Engineer: The target is Coenzyme Q-binding protein COQ10 START domain-containing protein, from Mesangiospermae.

Target sequence: MFQCSVKREMDVPASVAYKCYSDREAIPRWMPFISTVKILEDKPDLSRWSLKYKAFGRDIEFSWLAKNMQPIPNQKIHWRSMEGLPNRGAVRFFPKDPSSCTVELTVSYEVPQILTPVASALQPFLESLLQRGLERFATFVKSYV

Starting minibinder: HQQQQQEEEDEELLEFLEELARLFLAEYRRAFRRFLAEAPSKSPEERRELFEELLDEFDRVFIAAIALLIKKIERMRQ

Predicted starting complex, target first:
């Protein structure tokens, strides 16, 4: 089990950050390595996450189904994979003062044992990628009003 | 027998990782060379934007590599 955790202070109240992050279909706006997030029409706790790239001389398409579990309003949004390698995520919102908060993103995943050294070595790269996502969110959330 | 099967699966995955690393580095170099070629003709603000685009491309290549690795693992389990 591997876990990446990143955090950033936001210049908006926790309630605003929570509301903005709750818009799952907007996630690619601050996590552009994700191509789309589509909520299933008849099951709003389920969403299809897709990656579509041209890389390595080929077209790469990859998707997985995720389930959002019961959130804690203004404090926590969390989800888990329903397909593929087991993974889960959580975003936590910690009030700092009436006009600011700290947002913490945690992503957990399992890898085959032979890949443990590789996964350990790559963890800082994944953390850096997620940190840049929170930096984009900090800008995006100000325009959310 | 079980240990021998596990060793064969591990070797296959490691060989895939070597190929993936080679492809990843080639993509990384290509993106960076493009940045170096274009940046001199840009304004300071345009260079910053170009660099942010480069970082975004690096993220996409990294995640694409992870996606291919996951797909390989899933195929080996079938």
């Amino acid at each position: 089990m591997f876990q990446c955790s990143v955090k950033r202070e936001m210049d908006v109240p926790a309630s605003v950050a929570y509301k903005c992050y709750s818009d799952r279909e907007a996630i690619p706006r601050w996590m552009p390595f994700i191509s789309t997030v589509k909520i299933l029409e008849d099951k709003p706790d389920l969403s299809r996450w897709s990656l579509k790239y041209k890389a390595f001389g080929r077209d790469i398409e990859f998707s997985w189904l995720a389930k959002n579990m019961q959130p804690i309003p203004n404090q926590k949004i969390h989800w888990r994979s329903m397909e593929g390698l087991p993974n889960r995520g959580a975003v936590r919102f910690f009030p700092k003062d009436p006009s600011s908060c700290t947002v913490e993103l945690t992503v957990s995943y399992e890898v085959p044992q032979i890949l443990t050294p590789v996964a350990s070595a790559l963890q800082p790269f994944l953390e850096s990628l997620l940190q840049r996502g929170l930096e984009r969110f900090a800008t995006f959330v100000k325009s959310y009003v | 027998h079980q240990q021998q099967q596990q060793e064969e699966e591990d070797e296959e995955l490691l060989e895939f990782l070597e190929e993936l690393a080679r492809l990843f580095l080639a993509e990384y170099r290509r993106a960076f060379r493009r940045f170096l070629a274009e940046a001199p003709s840009k304004s300071p603000e345009e260079r910053r934007e170009l660099f942010e685009e480069l970082l975004d491309e690096f993220d996409r290549v990294f995640i694409a590599a992870i996606a291919l690795l996951i797909k390989k693992i899933e195929r080996m389990r079938q």

Analyst: All structures and binding outcomes here are computed predictions, with no experimental measurement behind them.

Engineer: The first candidate changes binder Leu55 to Phe and Ile63 to Tyr. Leu55 grazes target Arg132, while Ile63 sits against target Phe33, Leu51, Tyr53 and Leu129.

Analyst: It is predicted to bind worse, so neither is kept. Phe55 still only grazes Arg132, and Tyr63 loses Leu51. A rigid, polar-tipped ring may suit that oily patch poorly, but either substitution could be responsible.

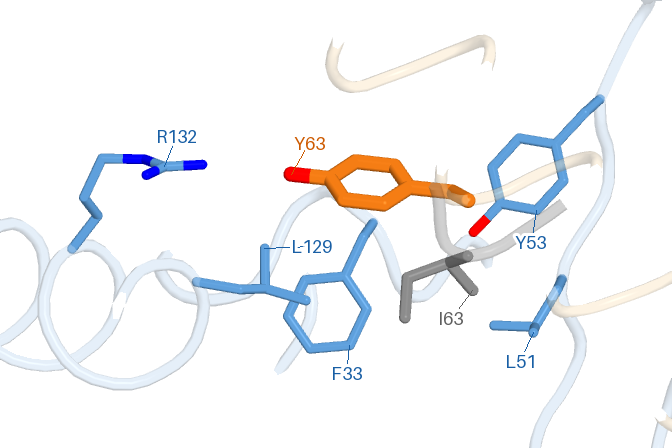
Ile63 to Tyr near target Phe33, Leu51, Tyr53, Leu129 and Arg132, with the old side chain gray, the new orange and the target blue. Only one of the repeated predictions is pictured each time, with dashes for its possible hydrogen bonds; a bond that most other predictions lack is treated as absent in the text.

Engineer: What about binder Leu14 to Tyr with Ile63 to Lys? Leu14 touches target Ile114, and Ile63 occupies that oily patch.

Analyst: The calculation strongly disfavors the pair and gives no reliable binding arrangement. Burying a charge among hydrophobic side chains is a plausible cause, though Tyr14 may contribute.

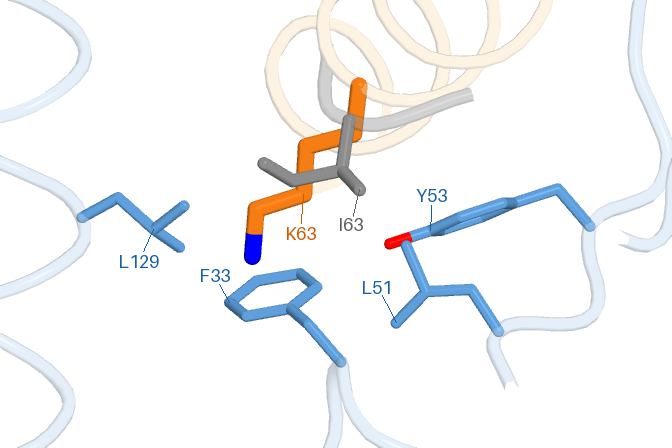
Ile63 to Lys near target Phe33, Leu51, Tyr53 and Leu129.

Engineer: Binder Leu23 rests on target Phe56. What does Leu23 to Ala do?

Analyst: It is predicted to be neutral and is not kept. Alanine still reaches Phe56, so leucine's extra bulk seems dispensable.

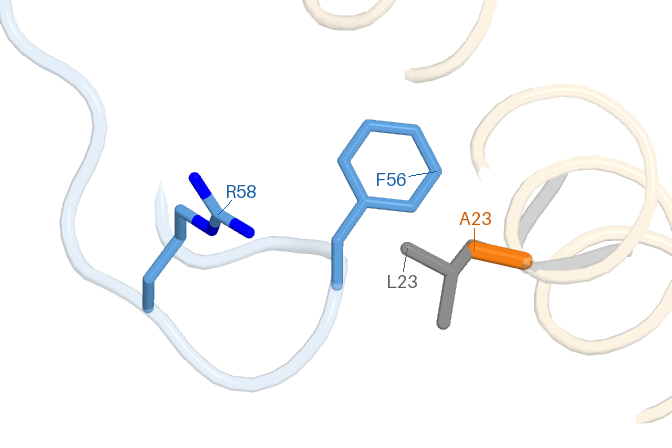
Leu23 to Ala beside target Phe56 and Arg58.

Engineer: And binder Arg60 to Tyr with Ile63 to Phe? Both original residues touch target Tyr53, Ile63 as part of its patch.

Analyst: Predicted binding hardly changes, and the parent sequence stays. Tyr60 keeps Tyr53 and hydrogen-bonds to the backbone of target Lys54. Phe63 loses Leu51, and binder Glu27 loses its hydrogen bond to target Phe56's backbone. Gains and losses may cancel.

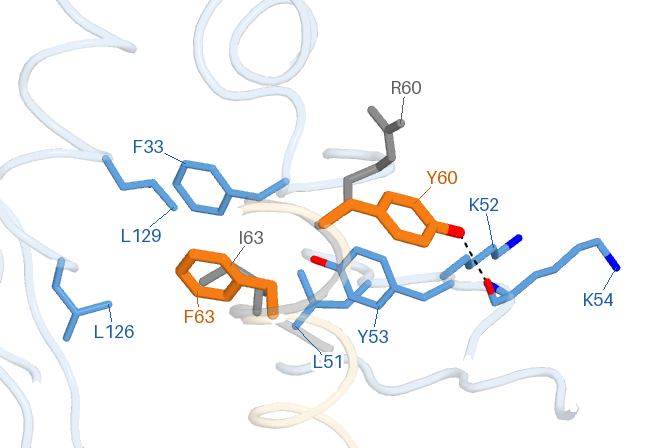
Ile63 to Phe and Arg60 to Tyr near target Phe33, Leu51, Tyr53, Lys54 and Leu129.

Engineer: Binder Glu74 brushes target Gly84 and Leu85. How does Glu74 to Tyr fare?

Analyst: The substitution is predicted to be deleterious and is dropped. The ring settles against Gly84, but binder Asp56 loses its salt bridge to target Arg136. The added bulk may shift the helix.

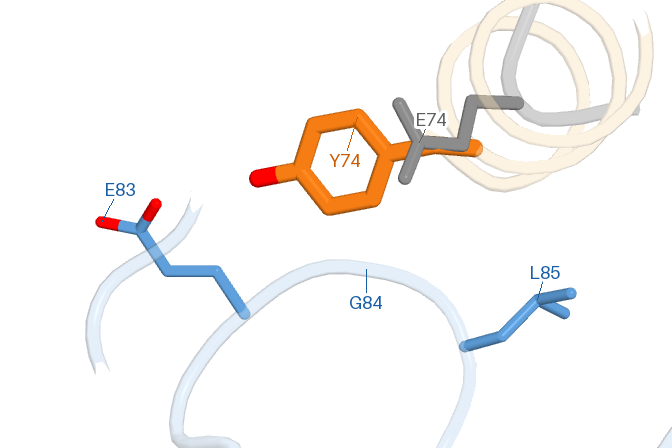
Glu74 to Tyr beside target Glu83, Gly84 and Leu85.

Engineer: What about binder Leu55 to Tyr, where the leucine just reaches target Arg132?

Analyst: The calculation has no real preference, so leucine stays. Tyrosine lies more fully against Arg132, apparently to little benefit.

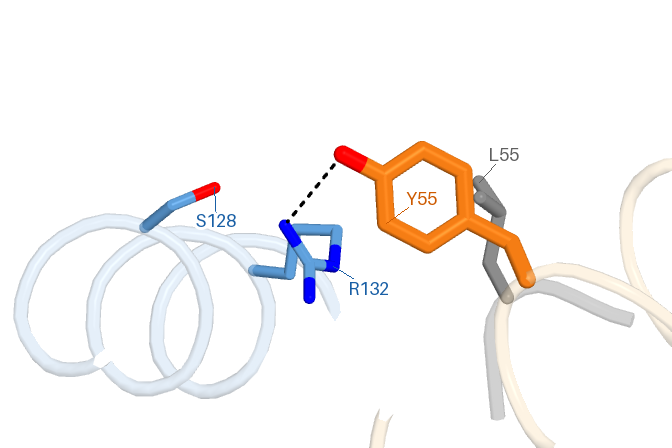
Leu55 to Tyr near target Ser128 and Arg132.

Engineer: And Leu23 to Arg, at the binder's contact with target Phe56?

Analyst: It is predicted to bind about as well, and is not adopted. Arginine keeps Phe56 but approaches the like-charged target Arg58. Its flexibility may limit the repulsion.

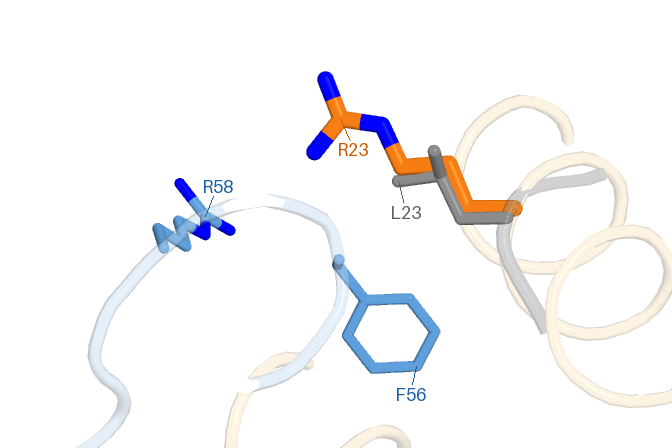
Leu23 to Arg beside target Phe56 and Arg58.

Engineer: Binder Asp10 lies against target Ile114. What happens with Asp10 to Phe?

Analyst: The predicted effect is neutral, leaving the parent sequence in place. Phe10 retains Ile114, while binder Leu13 trades target Leu115 for Ile114. The oilier side chain seems only to redistribute contacts.

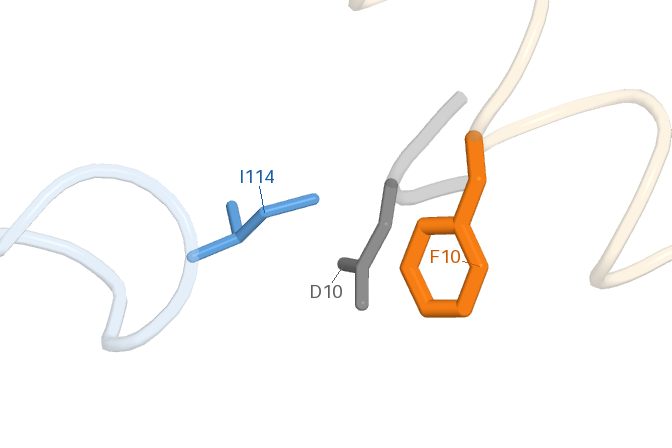
Asp10 to Phe beside target Ile114.

Engineer: How about binder Leu23 to Met, again facing target Phe56?

Analyst: It is neither favored nor disfavored by the calculation, so leucine remains. Methionine touches Phe56 too. With small, charged and flexible replacements all tolerated, this position looks permissive.

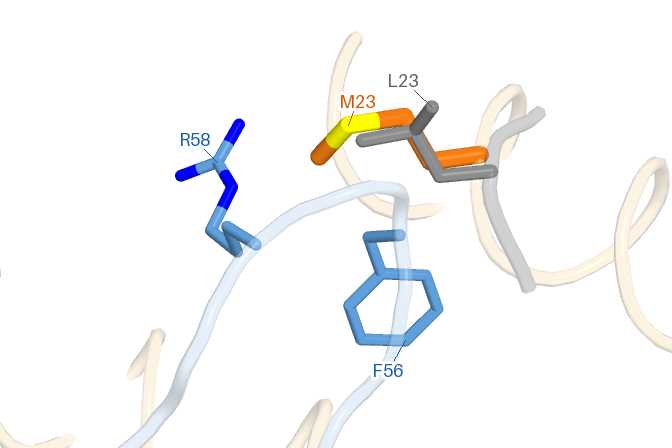
Leu23 to Met beside target Phe56 and Arg58.

Engineer: Take binder Ile63 to Met alone. The isoleucine meets target Phe33, Leu51, Tyr53 and Leu129.

Analyst: This is predicted to be beneficial and becomes the parent sequence. Met63 keeps all but Leu51, and binder Glu74 replaces Ala67 against target Phe62. An unbranched, uncharged chain may adapt best to this patch. Since methionine also gives up Leu51, that loss alone is unlikely to explain the earlier tyrosine result.

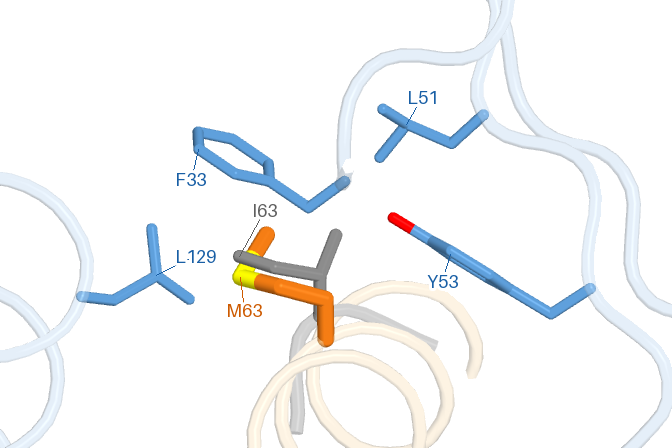
Ile63 to Met among target Phe33, Leu51, Tyr53 and Leu129.

Engineer: Next are binder Phe58 to Arg and Ile70 to Val. Phe58 has no consistent partner on the target, and Ile70 touches target Phe62.

Analyst: The calculation favors this candidate, and both substitutions carry forward. Binder Arg58 hydrogen-bonds to target Ser128, despite lying near positive Arg132. Val70 touches target Phe62 and Leu85. Binder Glu52 and Asp56 gain salt bridges to Arg132, which may offset the repulsion. Neither substitution can take the credit alone.

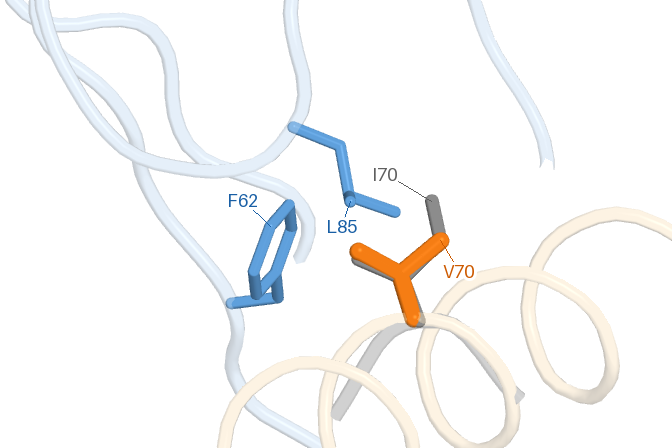
Ile70 to Val beside target Phe62 and Leu85.

Engineer: What about binder Ala67 to Gly with Glu74 to Lys? Ala67 skims target Leu51, Tyr53, Ile60 and Phe62. Glu74 now touches that Phe62 and hydrogen-bonds to target Leu85's backbone.

Analyst: Binding is predicted to be worse, and both are discarded. Gly67 only grazes Phe62, Lys74 finds no lasting partner, and binder Met63 loses Tyr53. Glycine may loosen the helix, or the lost glutamate contacts may matter.

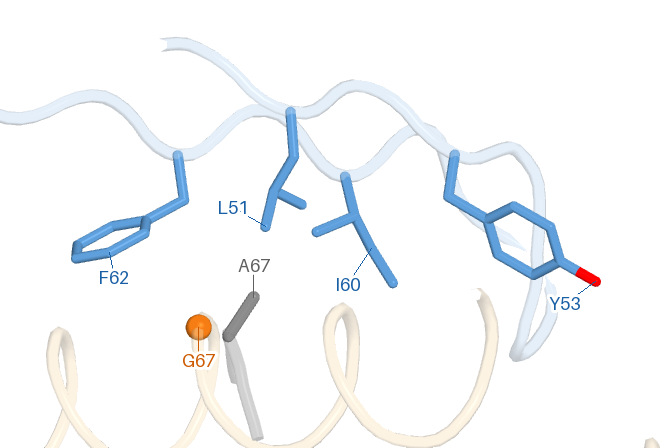
Ala67 to Gly near target Leu51, Tyr53, Ile60 and Phe62.

Engineer: Binder Glu52 forms a salt bridge with target Arg132. What does Glu52 to Asp do?

Analyst: Little changes in the prediction, and glutamate stays. The shorter aspartate hardly reaches Arg132, suggesting this bridge is dispensable, perhaps because binder Asp56 and Asp59 also pair with that arginine.

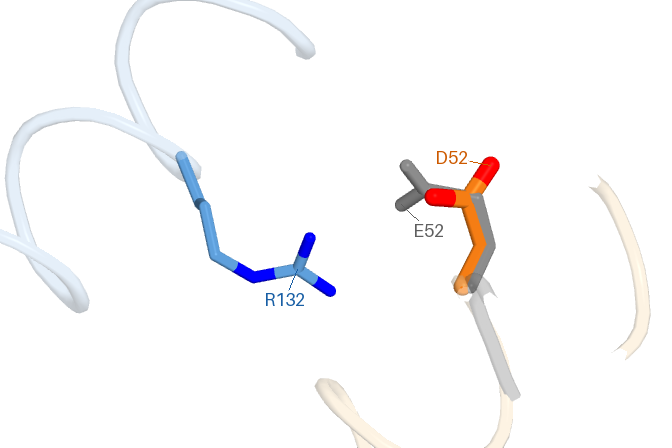
Glu52 to Asp near target Arg132.

Engineer: And binder Val61 to Leu, where valine leans on target Phe56?

Analyst: It is predicted to bind better and joins the parent sequence. Leu61 keeps Phe56, and binder Leu68 regains contact with target Arg58. Leucine's longer reach and greater helix preference may seat this stretch more snugly.

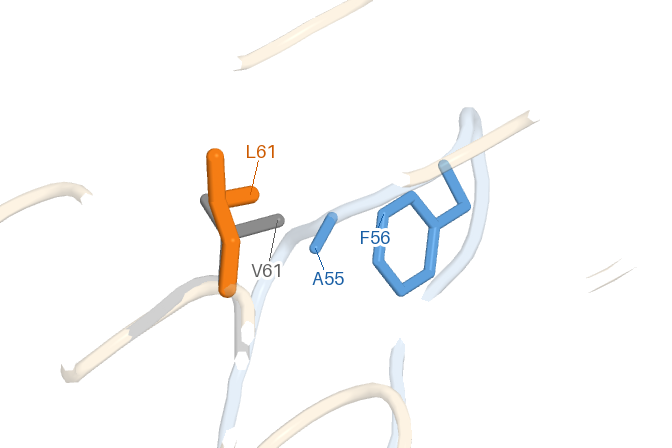
Val61 to Leu beside target Ala55 and Phe56.

Engineer: What of binder His1 to Ser? The histidine makes no persistent target contact.

Analyst: That is predicted to be neutral and is not kept. Serine finds no partner either, as might be expected at a loose chain end.

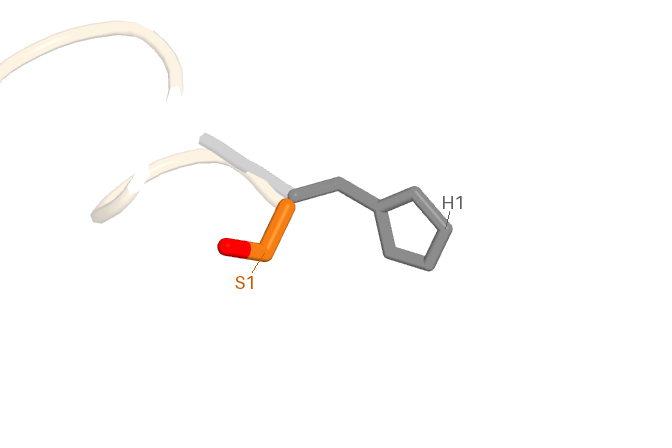
His1 to Ser, with no target residue close enough to show.

Engineer: How does binder Glu52 to Asp fare in this parent sequence? Glu52 now has both a salt bridge and a backbone hydrogen bond with target Arg132.

Analyst: Predicted binding is essentially unchanged, so glutamate remains. Aspartate keeps the hydrogen bond and loses the bridge, which again appears optional.

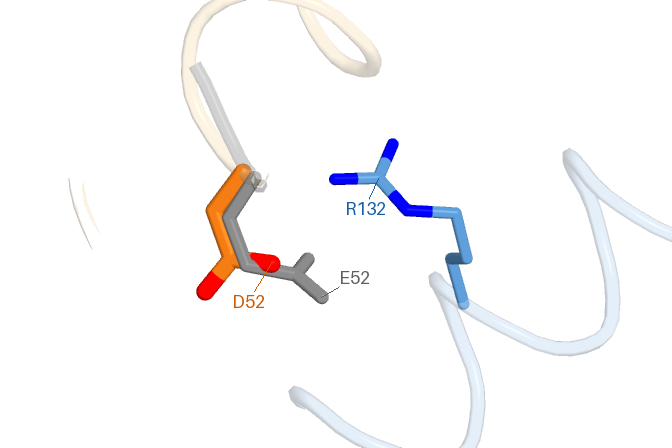
Glu52 to Asp beside target Arg132.

Engineer: Which design comes out best overall?

Analyst: The one carrying Phe58 to Arg, Val61 to Leu, Ile63 to Met and Ile70 to Val. It is predicted to bind far better than the start, with a confidently modelled interface.

Its sequence: HQQQQQEEEDEELLEFLEELARLFLAEYRRAFRRFLAEAPSKSPEERRELFEELLDERDRLFMAAIALLVKKIERMRQ

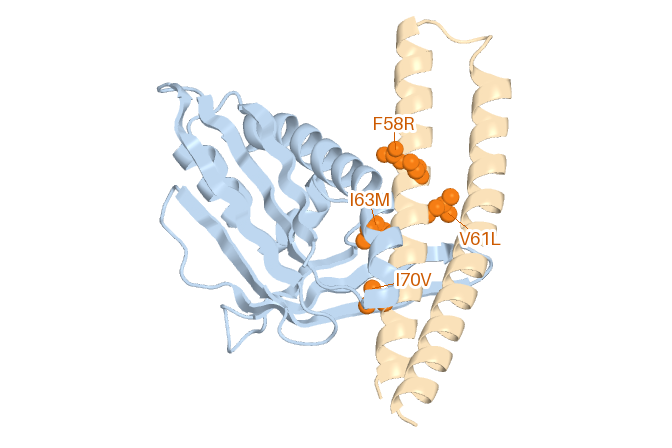
The final complex, with the target pale blue, the binder pale orange and side chains that differ from the start as orange spheres.

Engineer: What does this target want from a binder?

Analyst: The predictions favor a largely hydrophobic second helix. The clearest preferences are flexible methionine at binder position 63, against target Phe33, Tyr53 and Leu129, and leucine at 61, against target Phe56. Binder Phe62 covers target Leu122 and Phe125, and binder Leu68 meets target Phe56, Arg58 and Ile60, though neither was varied. Leucines on the first helix cover the target's oily stretch around Ile114 and Leu115.

At the polar edge, the modelled interface sets acidic binder residues 56 and 59 against target Arg132, with 56 also reaching Arg136. Binder Arg58, by target Ser128, and Val70, by target Phe62 and Leu85, are favored as a pair. Binder positions 1, 10, 23 and 52 look tolerant.

The predictions argue against tyrosine at binder position 74. They also suggest avoiding lysine or tyrosine at 63, glycine at 67 and lysine at 74, although each of those appeared only alongside another substitution.